# Designing a minibinder for mouse OGFOD1

The target is the Fe2OG dioxygenase domain of mouse prolyl 3-hydroxylase OGFOD1.

Target sequence: PTIDMSCAKYEFTDALLCHDDELEGRRIAFILYLVPSWDRDLGGTLDLYDTDEHLQPKQIVKSLIPSWNKLVFFEVSPVSFHQVSEVLSEETSRLSISGWFYG

Starting binder sequence: MEKEEIKLISEKVKIDDREDLEEIVKQIRKDYGDGHVVATLKRDRDTGELILYVYIYDKNGNVDIYVIERNKDGTVYMYLL

All structures and effects described here come from computation, and none has been measured by experiment.

## R to F at position 18

In the starting design, our initial reference, R18 sits in the binder's first helix and hydrogen-bonds to target Q83. How does replacing it with F change affinity for the target?

It probably lowers it. The candidate has no reliably predicted binding pose, and the reference stays. A phenyl ring cannot reproduce arginine's hydrogen bond, so this site may need a polar side chain.

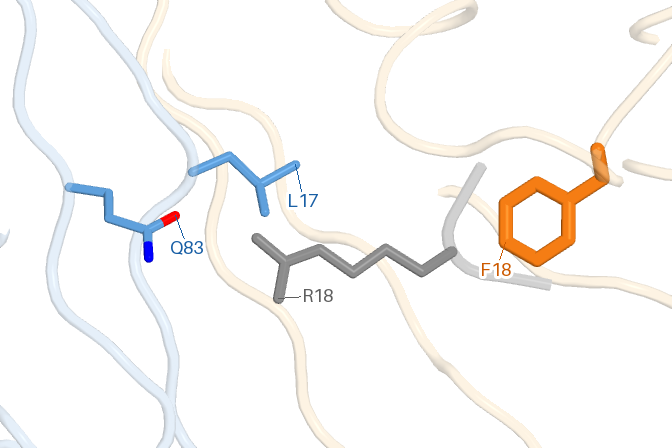
R to F at position 18, overlaid on the reference pose near target L17 and Q83, with the old side chain gray, the new one orange and target residues blue. Each close-up shows one of several predicted models, with close polar atoms joined by dashes; the description keeps to bonds found in a majority of the models.

## K to F at position 42

K42, on the binder's second strand, forms a salt bridge with target D14. Is there any binding penalty from putting F here?

Yes, a large predicted penalty, and the mutation is dropped. No dependable pose emerges. The lost charge may matter, as may the arrival of a bulky, nonpolar ring beside an acidic target loop.

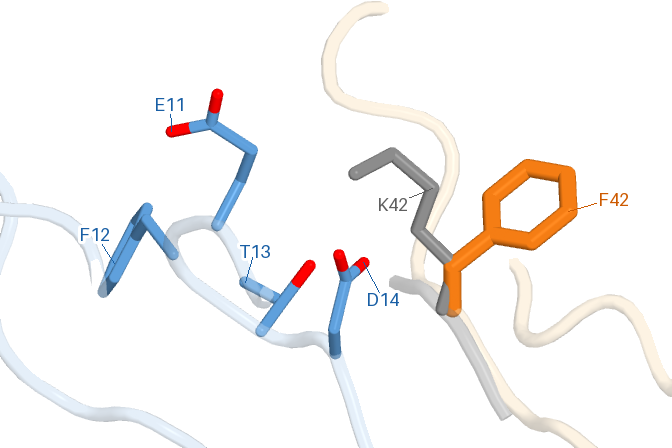
K to F at position 42, with target E11, F12, T13 and D14.

## R to F at position 43

Binder R43 rests against target T13 and hydrogen-bonds to it through its own backbone. Does F at this position give the target a stronger partner than the reference?

No, a weaker one is predicted, so R43 stays. The candidate's placement on the target is uncertain. Phenylalanine could in principle make the same backbone bond, which suggests that arginine's flexibility or charge also counts.

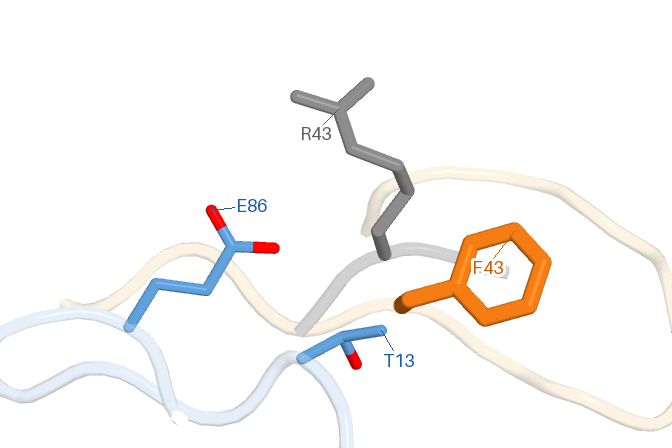
R to F at position 43, overlaid on the reference pose near target T13 and E86.

## H to L at position 36

H36, on the binder's second strand, lies against target L23. Would L here be a gain or a loss for binding?

A predicted gain, and this candidate becomes the reference. L36 keeps the contact with L23 and extends it to target D21 and E22, while binder R18 now also touches target L17. Leucine probably fits this loop more closely than histidine, offering a nonpolar surface to L23 and to the carbon portions of its acidic neighbours.

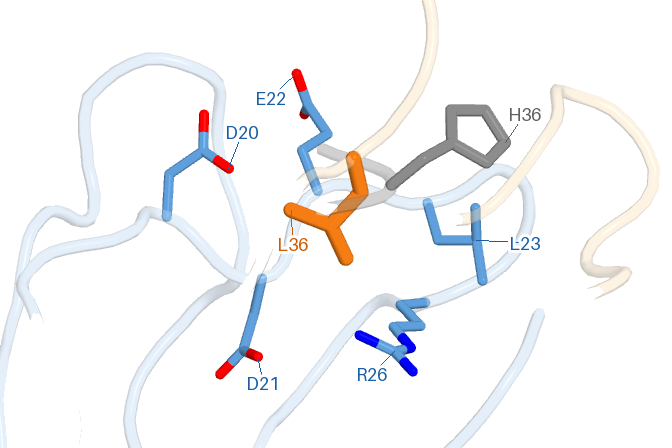
H to L at position 36, with target D20, D21, E22, L23 and R26.

## E to M at position 22

The binder's own E22, in its first helix, leans on target L17. Is binding gained or reduced with M in its place?

Neither; predicted binding is about the same, and the reference is kept. M22 still meets L17, although binder R18 no longer does. Glutamate's carbon stem may already supply what this contact needs.

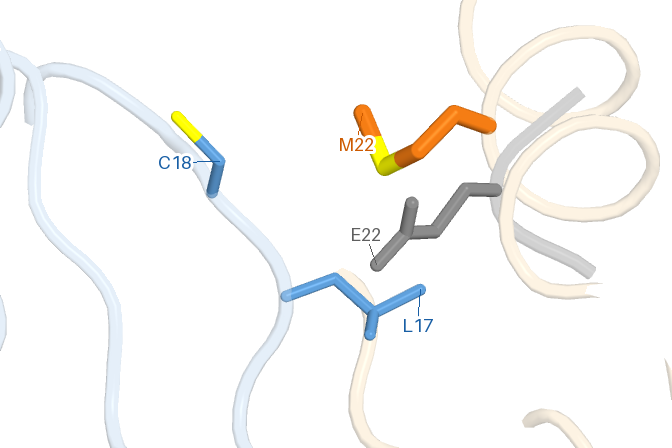
E to M at position 22, with target L17 and C18.

## D to H at position 58

D58, on the binder's third strand, only grazes target L23. If it became H, would the binder lose grip on the target?

No, its predicted grip stays about the same, and D58 is retained. H58 makes no lasting contact with the target, and binder E22 slips off target L17. Position 58 seems too peripheral for this swap to matter much.

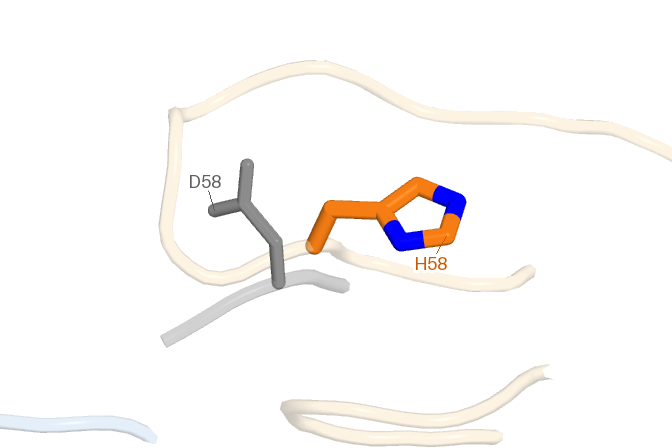
D to H at position 58, with no target residue near enough to be drawn.

## A to F at position 39

Binder A39, on the second strand, pairs backbone to backbone with target L17 and also nestles against that residue. How does F here change affinity?

It probably lowers it sharply, so A39 stays. The candidate yields no trustworthy pose. Backbone pairing requires the chains to come very close, and a large ring likely cannot fit where alanine's methyl group does.

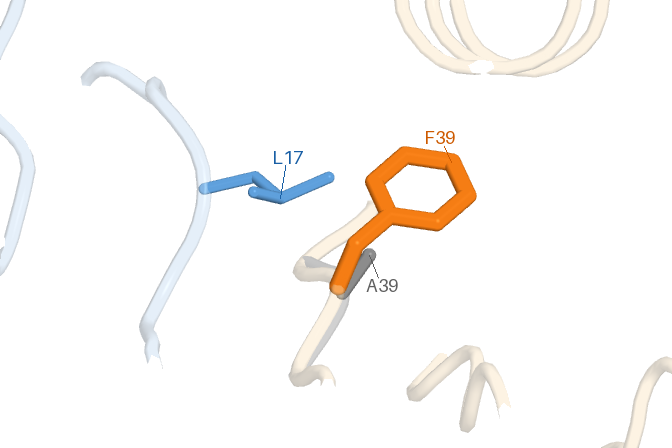
A to F at position 39, with target L17.

## L to E at position 52

L52, on the binder's third strand, makes only glancing contact with target L17. Does E at this position carry a binding penalty?

Yes, a penalty is predicted, and the mutation is set aside. E52 has no stable target contact, and binder R18 loses both L17 and Q83. New contacts appear without making up the difference: binder L21 touches target L17, binder K42 hydrogen-bonds to the backbone of target K9, and the backbone of binder R43 bonds to target D14. A charge near the nonpolar L17 may unsettle the surrounding packing.

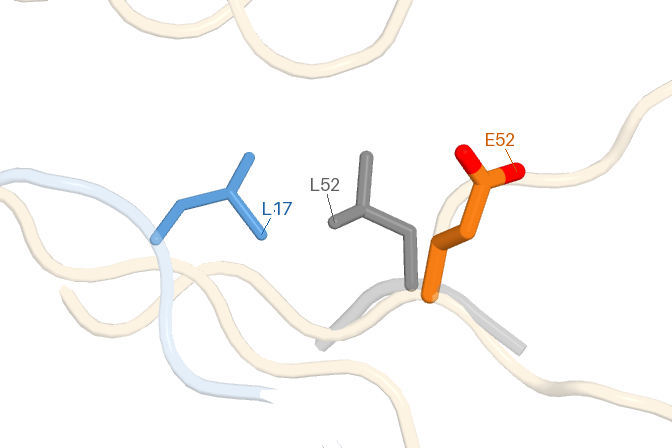
L to E at position 52, with target L17.

## E to L at position 22

Binder E22 still rests on target L17 in the reference. Does L here make a stronger partner for the target?

No, the prediction is for a roughly equivalent one, and the reference stands. L22 keeps the L17 contact. Binder R18 gives up target L17 and Q83 and forms a salt bridge with target E86 instead. As with methionine, extra hydrophobicity at position 22 appears to buy little.

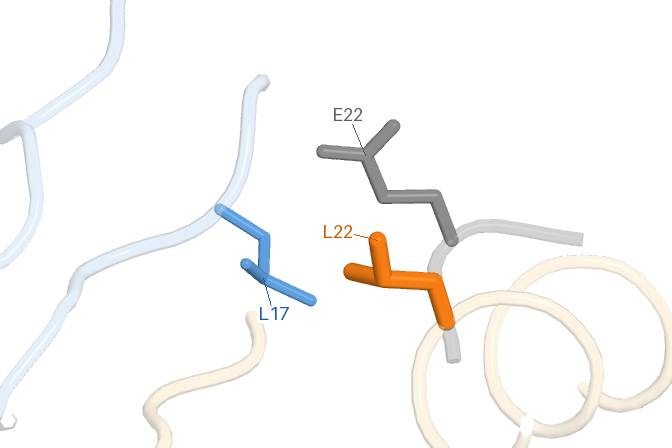
E to L at position 22, with target L17.

## R to L at position 29

R29 reaches from the binder's first helix to hydrogen-bond with the backbone of target C18. Would L be a gain or a loss for binding?

A large predicted loss, so R29 remains. The modelling cannot settle on a pose. Leucine is shorter and its side chain donates no hydrogen bonds, so it probably removes a tie between the helix and the target loop.

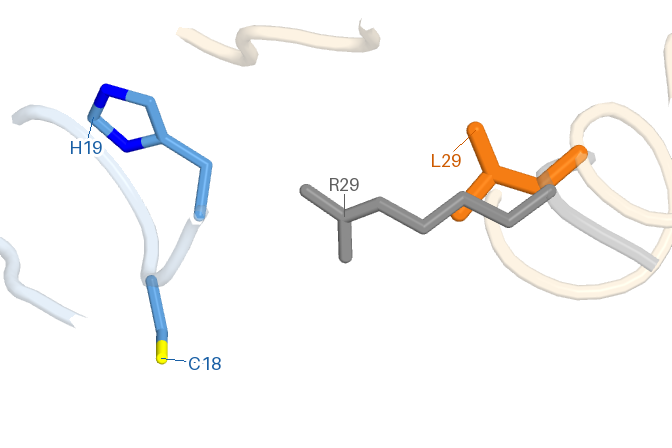
R to L at position 29, with target C18 and H19.

## G to V at position 61

G61, on the binder's fourth strand, just brushes target L23. Is binding gained or reduced with V here?

Predicted binding is greatly reduced, and the mutation is not kept. V61 finds no consistent target contact, and binder L41 loses its contact with target L17. These changes hardly explain so large a drop. Valine branches right beside the backbone, which may strain this spot without offering useful reach.

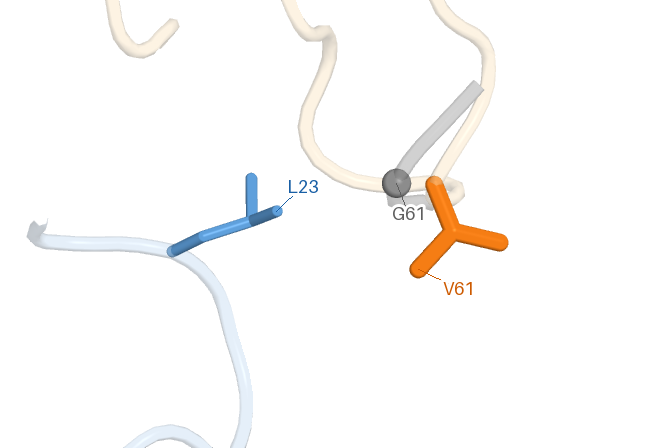
G to V at position 61, with target L23.

## E to K at position 22

Binder E22 carries a negative charge next to target L17, which it touches. If K reversed that charge, would the binder lose grip?

No, its grip is expected to stay much the same, and E22 is retained. K22 still touches L17, though the pose shifts. Binder R18 leaves target L17 and Q83, hydrogen-bonds to the backbone of target T13, and lies against target E86 in a salt bridge. Since E, M, L and K perform alike, a few side-chain carbons against L17 seem sufficient, whatever the charge.

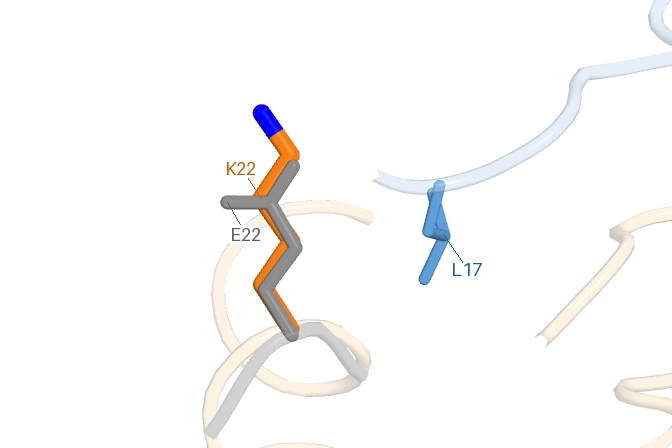
E to K at position 22, with target L17.

## V to I at position 37

V37, on the binder's second strand, is only marginally in contact with target H19. How does I at this position change affinity?

It probably lowers it, and V37 stays. I37 is just as marginal against H19, while binder L36 loses target L23 and binder R18 loses target L17 and Q83. The added carbon may disturb the binder's own packing enough to displace these contacts.

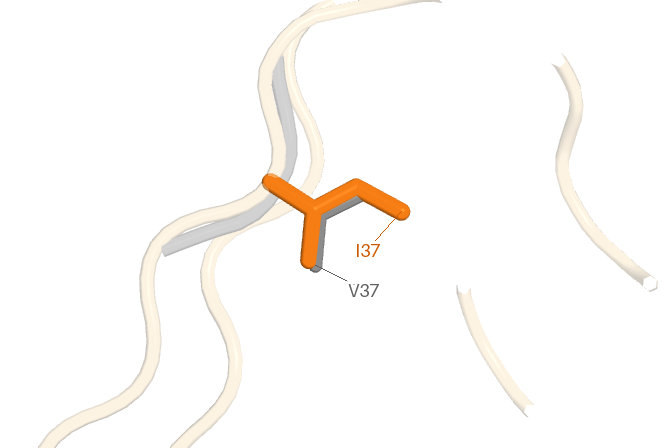
V to I at position 37, with no target residue near enough to be drawn.

## L to I at position 36

Binder L36 sits against target D21, E22 and L23. Is there any binding penalty from changing it to its isomer, I?

Yes, a heavy predicted penalty, so L36 is kept. No convincing pose is found. Size and hydrophobicity are nearly identical, which points to shape: isoleucine branches at its first side-chain carbon, whereas leucine and the original histidine branch farther out.

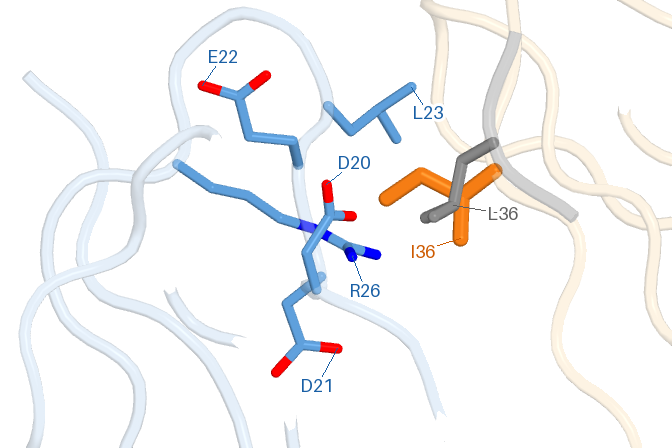
L to I at position 36, with target D20, D21, E22, L23 and R26.

## G to H at position 61

With no side chain, binder G61 scarcely reaches target L23. Does H here give the target a stronger partner than the reference?

Yes, a stronger partner is predicted, and this candidate, which also carries L36, becomes the reference. H61 lies against target L23 and Y102 and hydrogen-bonds to the backbone of target E24, though binder T40 loses contact with target L16. The position evidently has room for a side chain. Histidine probably succeeds where valine does not because its ring extends farther and combines a flat packing face with hydrogen-bonding nitrogens.

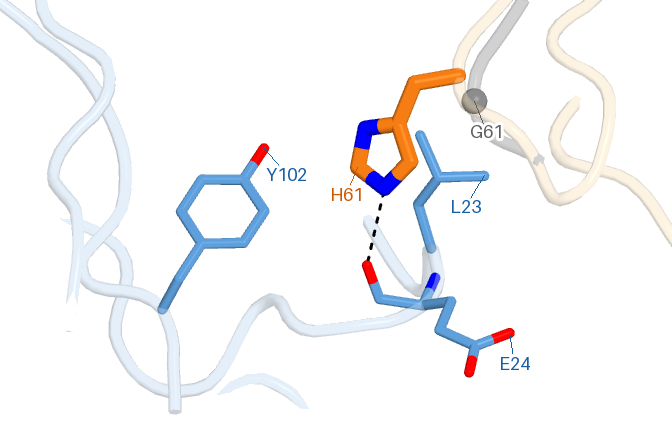
G to H at position 61, with target L23, E24 and Y102.

## A to D at position 39

Binder A39 holds its methyl group against target L17 while their backbones hydrogen-bond. Would D here be a gain or a loss for binding?

A large predicted loss, and A39 stays. The candidate cannot be placed on the target with confidence. Aspartate likely pushes a charge into a tight, nonpolar site. Together with the phenylalanine result, this suggests a need for something both small and uncharged.

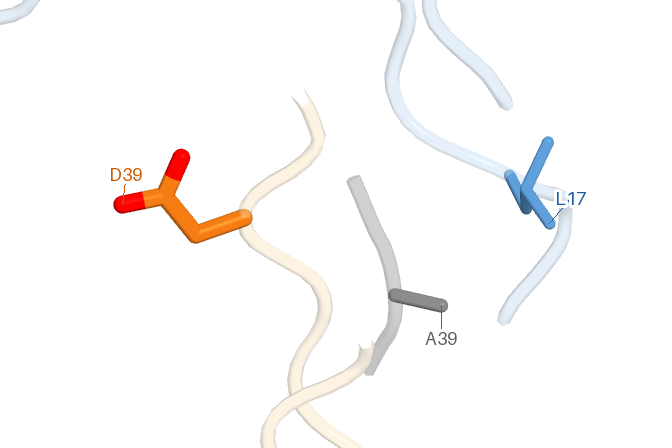
A to D at position 39, overlaid on the reference pose near target L17.

## L to A at position 41

L41, on the binder's second strand, pairs its backbone with that of target A15 and also contacts target L17. Is binding gained or reduced with A here?

Gained, according to the prediction, and this candidate becomes the reference. A41 keeps the backbone bond but loses the L17 contact, and binder K42 loses its salt bridge to target D14. The contacts do not explain the improvement, though a smaller side chain may let the backbones pair more comfortably. The salt bridge appears dispensable here, so its loss may not be the whole reason F fared poorly at position 42.

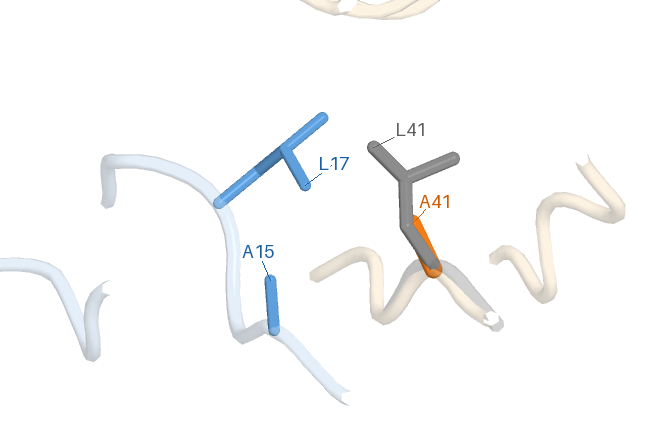
L to A at position 41, with target A15 and L17.

## The resulting design

The best design overall combines H to L at position 36, G to H at position 61 and L to A at position 41. It is predicted to bind far better than the starting design, with a confidently modelled interface.

Final binder sequence: MEKEEIKLISEKVKIDDREDLEEIVKQIRKDYGDGLVVATAKRDRDTGELILYVYIYDKNHNVDIYVIERNKDGTVYMYLL

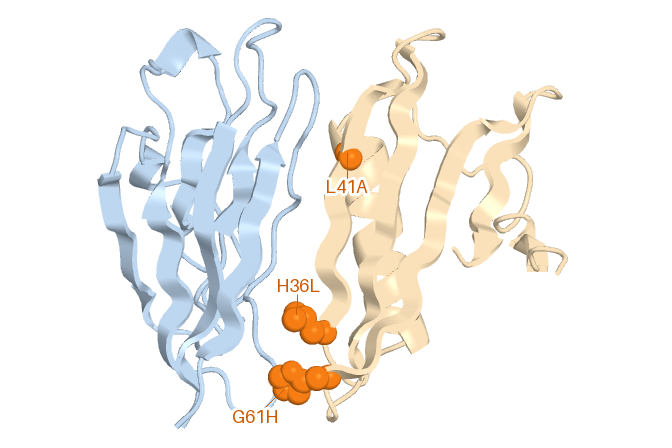
The whole final complex, with the target pale blue, the binder pale orange and the side chains that differ from the start as orange spheres.

## What this target wants from a binder

The predictions favor a strand laid along the target loop from T13 to H19. Binder A39, A41 and R43 hydrogen-bond through their backbones to target L17, A15 and T13, respectively, while binder V38 touches target H19. Alanine is preferred over F or D at position 39, and over L at 41.

Around target L23, the predictions favor well-shaped packing from binder L36, Y57 and H61, with the histidine also reaching target Y102 and the backbone of target E24. The early-branching side chains tried here, I at 36 and V at 61, are best avoided.

Long polar side chains are favored at binder positions 18, 29, 42 and 43, where each hydrophobic replacement lowers predicted binding. R29 bonds to the backbone of target C18, and R18 bonds to target Q83, although it can switch to target E86 at little predicted cost. Binder V37 and L52 are best left alone despite their faint contacts, while positions 22 and 58 tolerate the mutations tried but gain nothing from them.